# A nanobody against the LprB lipoprotein

The target is LprB, a putative lipoprotein from Mycobacterium bovis. The site addressed here combines a face of β-strands, a cluster of acidic side chains and a loop of glycines and hydrophobic residues.

Target sequence: CSDSGDNKPGATIPSTPANAEGRHGPFFPQCGGVSDQTVTELTRVTGLVNTAKNSVGCQWLAGGGILGPHFSFSWYRGSPIGRERKTEELSRASVEDINIDGHSGFIAIGNEPSLGDSLCEVGIQFSDDFIEWSVSFSQKPFPPPCDIAKELTRQSIANSK

Starting nanobody: QGQLVESGGGLVQPGGSLRLSCADAGDPSIPYILAWYRQAPGKERELVARIASSGSILYADFVKGRFTISRDNAKSTLYLQMNSLKPEDTAMYYCARADFDGVKRTNNYWGQGTRVTVSA

Residues are numbered sequentially along each chain, not by an antibody scheme. All structures and outcomes come from computational prediction, and none has been measured.

At the start, the nanobody engages mainly through its third binding loop, CDR3. Its Val103 lies on the strands, Lys104 reaches into the acidic cluster, and Arg105 meets the target loop bearing Ile66 and Leu67. Each variant is compared with its parent, the best design up to that point.

## 1. Tyrosine at position 100

The first variant has tyrosine in place of Phe100, a CDR3 residue that grazes the target's Gln59 and His70. Predicted binding is essentially unchanged, and the parent stays. The tyrosine also brushes target Ile66, while the binder's Asp101 now rests against target Tyr76 and hydrogen-bonds to it, with no evident benefit.

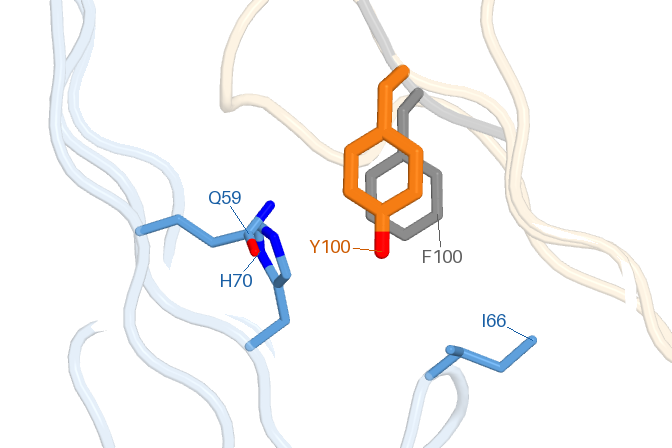
Tyrosine (orange) in place of Phe100 (gray), with the target's Gln59, Ile66 and His70 in blue. In every panel, a dashed line is a polar contact in that particular model; the description keeps to bonds found in a majority of the models.

## 2. Glutamine at position 103

Glutamine goes in place of CDR3's Val103, which sits against target Gly57, Cys58, Gln59 and Ser72 and hydrogen-bonds through its backbone to Gln59 and His70. The variant underperforms in silico and is dropped. Glutamine bonds to target Ser74 and the backbone of Val56 and Phe73, but the original backbone bonds disappear. A compact, β-branched side chain probably seats the main chain better than a long polar one.

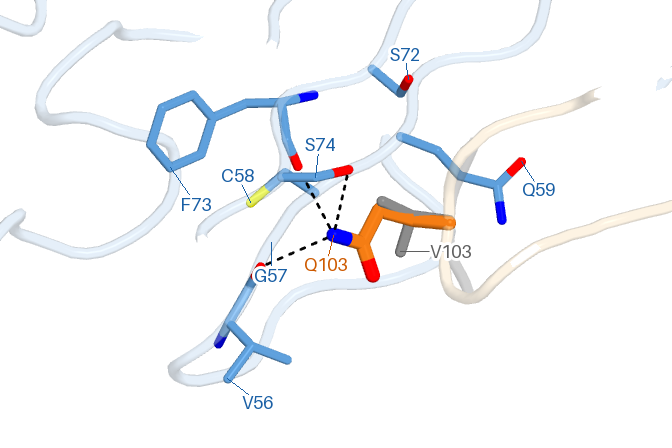
Glutamine in place of Val103, with target residues Val56 to Gln59 and Ser72 to Ser74.

## 3. Glycines at positions 54 and 108

Two swaps arrive together: glycine in place of Ser54 in CDR2, which has no stable target contact, and glycine in place of Asn108 in CDR3, which leans on target Leu67. The pair comes out slightly ahead in the prediction and becomes the parent. Gly54 remains out of contact, and Gly108 only skims Leu67. Added backbone freedom may help, but neither swap can be credited alone.

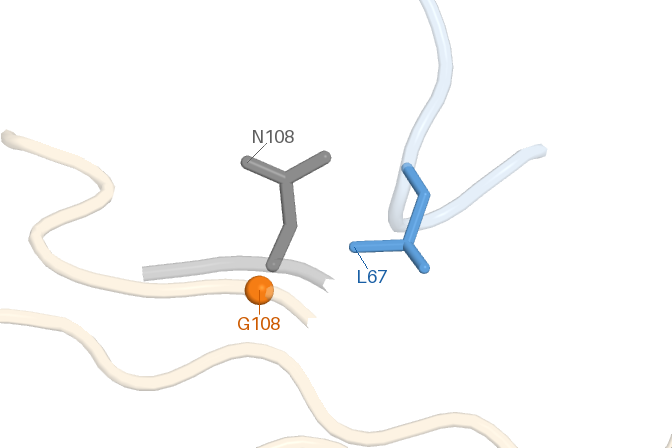
Glycine in place of Asn108, beside target Leu67.

## 4. Glutamine at position 34

This variant carries glutamine in place of Leu34, a CDR1 residue in marginal contact with target Ile66. The predicted effect is neutral, so leucine stays. Glutamine is equally peripheral, which may explain the tolerance. Elsewhere, the binder's Tyr37 settles against the target loop and takes over from Arg50 in bonding to the backbone of target Gly64.

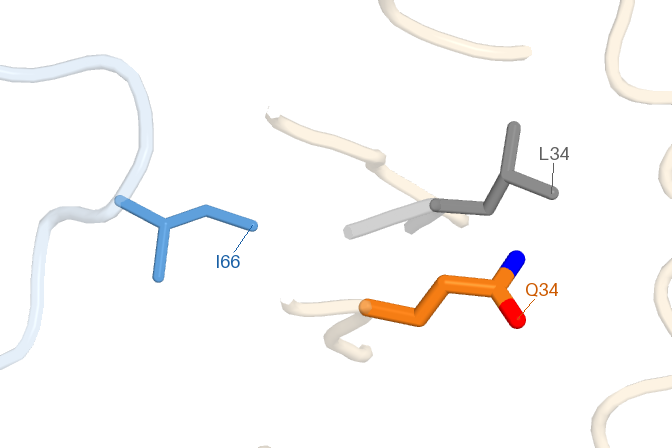
Glutamine in place of Leu34, near target Ile66.

## 5. Valine at position 99

Valine is tried in place of Asp99, a CDR3 residue with no lasting hold on the target. The variant draws level in the prediction and is not kept. Valine finds no partner either. The binder's Tyr37, Leu47 and Arg50 gain contacts with the target loop, while Lys104 loses its packing against target Glu132.

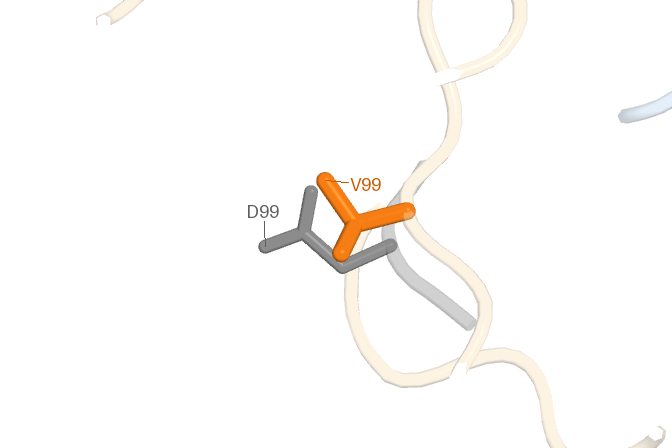
Valine in place of Asp99, with no target residue near enough to show.

## 6. Methionine at position 109

Next comes methionine in place of CDR3's Tyr109, which just reaches target Leu67. Modelled binding hardly moves, and the parent is retained. Methionine makes the same glancing contact, suggesting that the aromatic ring contributes little to recognition.

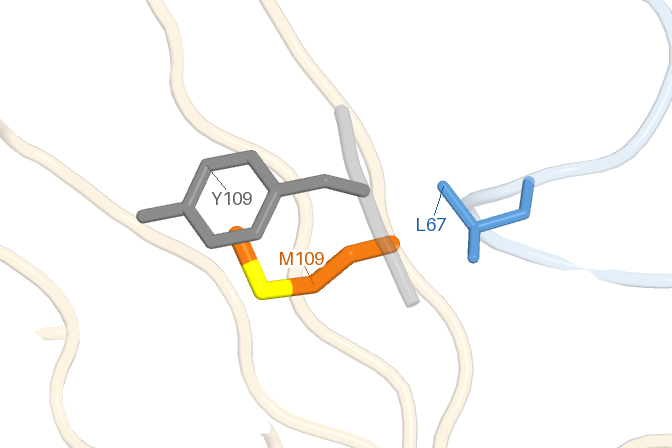
Methionine in place of Tyr109, near target Leu67.

## 7. Leucine at position 33

In CDR1, leucine stands in place of Ile33, which rests on target Ile66. The two designs perform alike in silico, and isoleucine remains. Leucine preserves the contact, and the binder's Arg50 gains packing against target Gly64 and Ile66. This hydrophobic contact seems to accept either branching pattern.

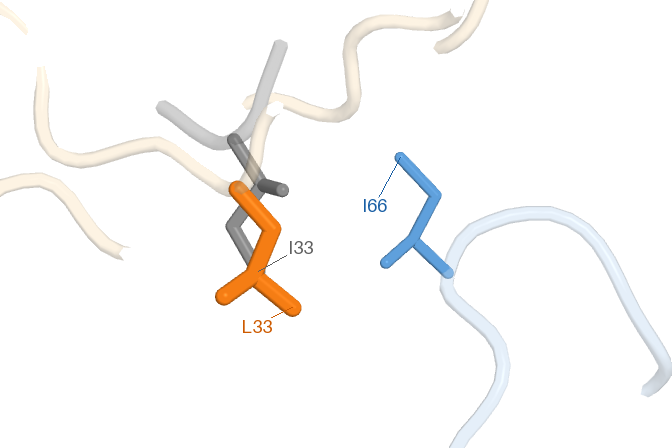
Leucine in place of Ile33, against target Ile66.

## 8. Valine at position 30

Another CDR1 swap puts valine in place of Ile30, which does not consistently meet the target. The prediction shows no appreciable change, so the swap is set aside. Valine is likewise out of contact, and small gains by the binder's Tyr37, Leu47 and Phe100 bring no advantage.

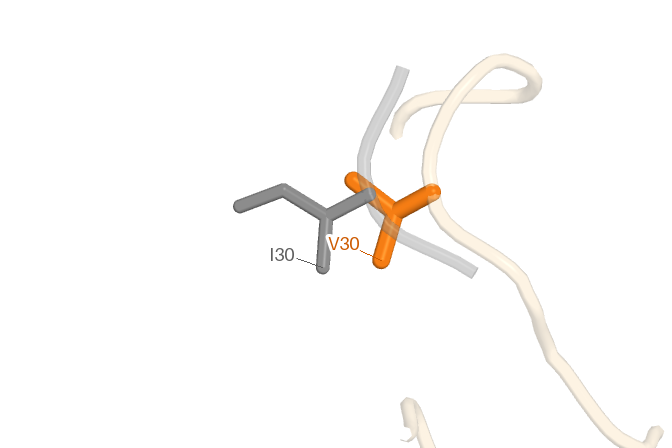
Valine in place of Ile30, with no target residue close enough to draw.

## 9. Alanine at position 108

Alanine in place of Gly108 adds a methyl group where CDR3 lightly touches target Leu67. This variant is predicted to bind more weakly and is discarded. Alanine's own contact stays slight, and the binder's Arg105 loses its packing on Leu67, although Tyr37 and Glu44 gain contacts elsewhere. The methyl may shift CDR3 while supplying little packing of its own.

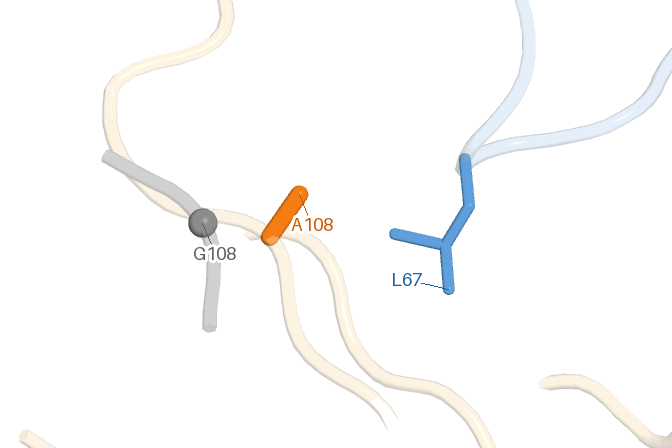
Alanine in place of Gly108, beside target Leu67.

## 10. Asparagine at position 101

Here asparagine goes in place of Asp101, whose negative charge in CDR3 lies near that of target Glu84. The predicted effect is negligible, and the parent stands. The repulsion is gone and the binder's Lys104 gains some packing, but asparagine only brushes target Tyr76 and Glu84. Removing the charge is apparently not enough.

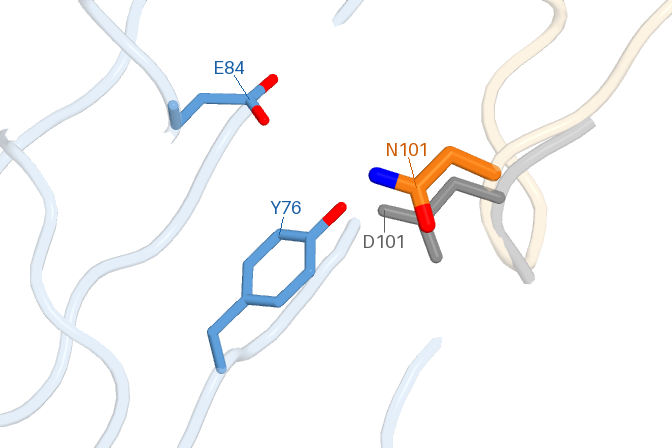
Asparagine in place of Asp101, with target Tyr76 and Glu84.

## 11. Tyrosine at position 108

Tyrosine in place of Gly108 brings a large ring to CDR3's faint contact with target Leu67. The variant ties with its parent in silico, and glycine is kept. Tyrosine packs against Leu67, as does the binder's Tyr37, while Arg105 loses that contact and Val103 loses its backbone bond to target Gln59. Bulk alone therefore cannot explain the alanine result; the ring plausibly makes up for displaced packing in a way that a methyl cannot.

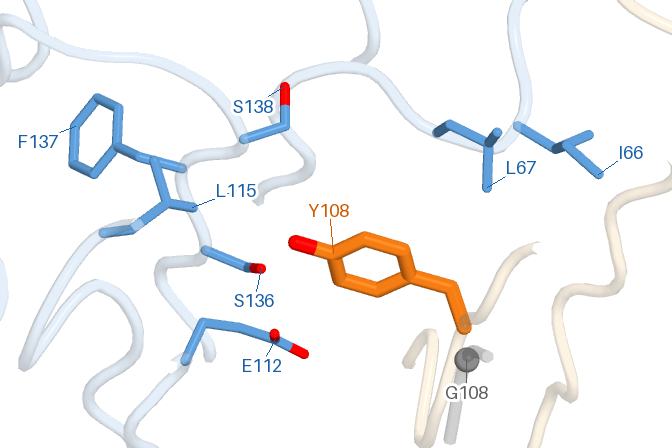
Tyrosine in place of Gly108, with target residues including Ile66, Leu67, Leu115 and Phe137.

## 12. Isoleucine at position 105

Isoleucine is put in place of Arg105. This CDR3 arginine lies against target Leu67 and His70 and hydrogen-bonds to Ser136 and the backbone of Ile66 and Gly68. The variant comes out slightly behind in the prediction and is not carried forward. Isoleucine keeps only the His70 contact, and the binder's Val103 loses its backbone bond to that residue. Arginine's reach and hydrogen-bond donors probably suit the loop's exposed backbone, though the penalty is modest for so much lost contact.

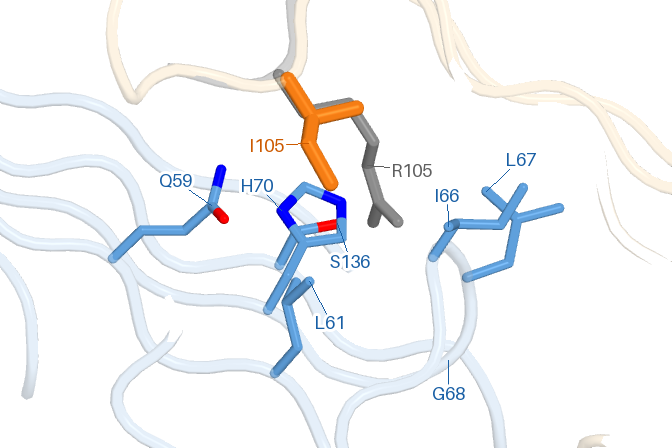
Isoleucine in place of Arg105, with target Ile66, Leu67, Gly68, His70 and Ser136.

## 13. Arginine at position 101

Arginine in place of Asp101 reverses the CDR3 charge that faces target Glu84. The predicted effect is slightly positive, and this variant becomes the parent. Arginine forms a salt bridge with Glu84. Set beside the asparagine result, this suggests that the gain comes from making a favorable interaction, beyond merely relieving repulsion.

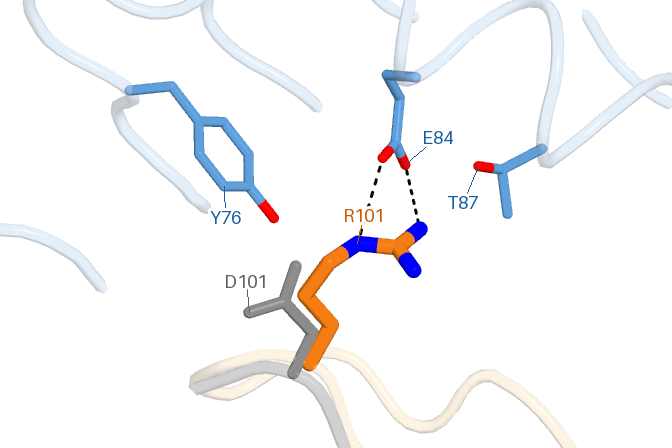
Arginine in place of Asp101, with target Tyr76, Glu84 and Thr87.

## 14. Tyrosine at position 100, beside Arg101

Tyrosine again goes in place of CDR3's Phe100, which still skims target Gln59 and His70. The variant slightly outperforms its parent in silico and replaces it. As before, tyrosine adds only a light touch on target Ile66, so the contacts do not explain the gain. The binder now carries Gly54, Arg101 and Gly108, and the swap's value may depend on that background.

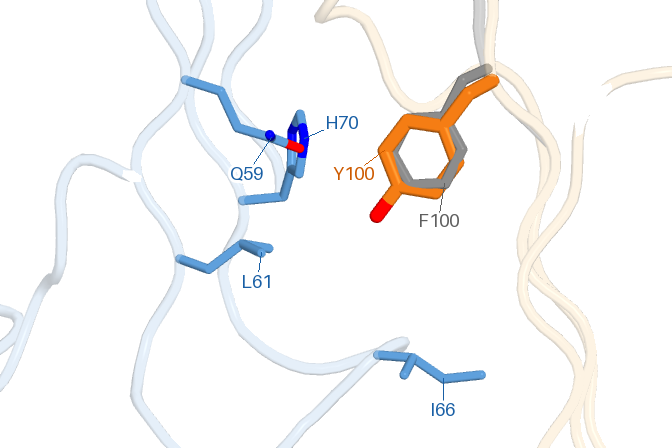
Tyrosine in place of Phe100, with target Gln59, Leu61, Ile66 and His70.

## 15. Glutamine at position 101

This variant has glutamine in place of Arg101, the CDR3 residue that recently gained a salt bridge to target Glu84. It is predicted to bind slightly more tightly and becomes the parent. Glutamine hydrogen-bonds to both Tyr76 and Glu84 of the target. One methylene longer than asparagine, it appears to reach partners that the shorter amide only grazes, although asparagine was tried without Tyr100 alongside.

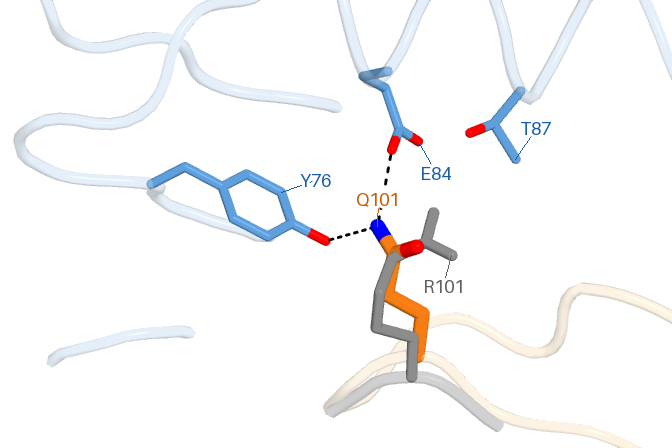
Glutamine in place of Arg101, with target Tyr76, Glu84 and Thr87.

## 16. Methionine at position 35

Methionine goes in place of Ala35, a CDR1 residue nestled against target Ile66. The predicted effect is negative, and alanine stays. Methionine reaches both Ile66 and Leu67, but the binder's Ala96 loses contact with both, and Tyr37 loses its bond to the Ile66 backbone. The longer side chain probably crowds the target loop away from its other partners, a cost that renewed contact between binder Val103 and target Gln59 does not offset.

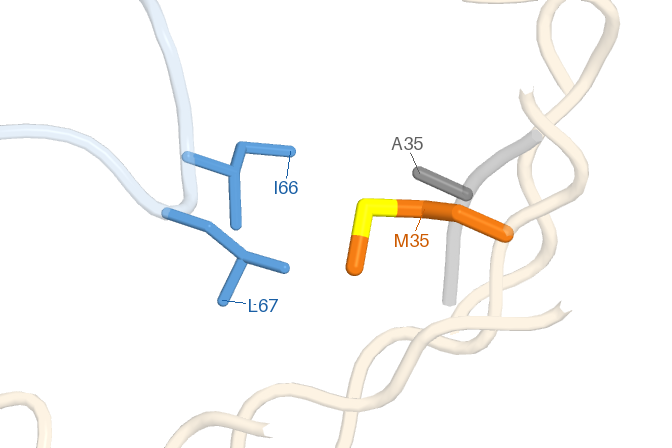
Methionine in place of Ala35, with target Ile66 and Leu67.

## The resulting design and the target's preferences

The best design overall is variant 15, which carries Gly54, Tyr100, Gln101 and Gly108. Each accepted step is slight, yet together they put it far ahead of the starting nanobody in the prediction, with a confidently modelled interface.

Final nanobody: QGQLVESGGGLVQPGGSLRLSCADAGDPSIPYILAWYRQAPGKERELVARIASGGSILYADFVKGRFTISRDNAKSTLYLQMNSLKPEDTAMYYCARADYQGVKRTNGYWGQGTRVTVSA

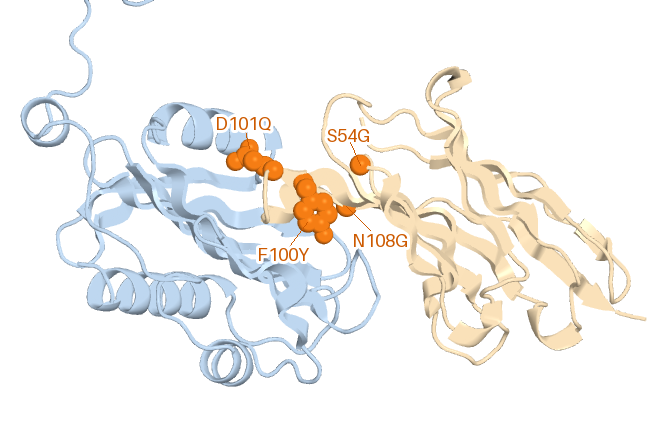
The final complex, with LprB in pale blue, the nanobody in pale orange and the side chains that differ from the start as orange spheres.

The predictions favor an interface carried by CDR3. Compact Val103 suits the strand face, and long, hydrogen-bonding Arg105 suits the backbone of the target loop. The binder's Lys104 forms salt bridges with target Glu84, Glu88, Glu121 and Glu132, which argues for a positive charge there, although no variant tests it. Position 101 does best with a polar side chain long enough to engage target Glu84, preferably glutamine, which also bonds to Tyr76. Tyrosine at 100 helps slightly, but only in the later background.

Around the target's Ile66 and Leu67, the models favor a close-fitting, largely hydrophobic cradle made of the binder's Ile33, Ala35, Ala96, Ala98 and Trp110, supported by Tyr37 and Arg50. They disfavor bulky methionine at 35, glutamine at 103, alanine at 108 and, mildly, isoleucine at 105. Across this site, a new contact deserves to be weighed against the existing ones it displaces.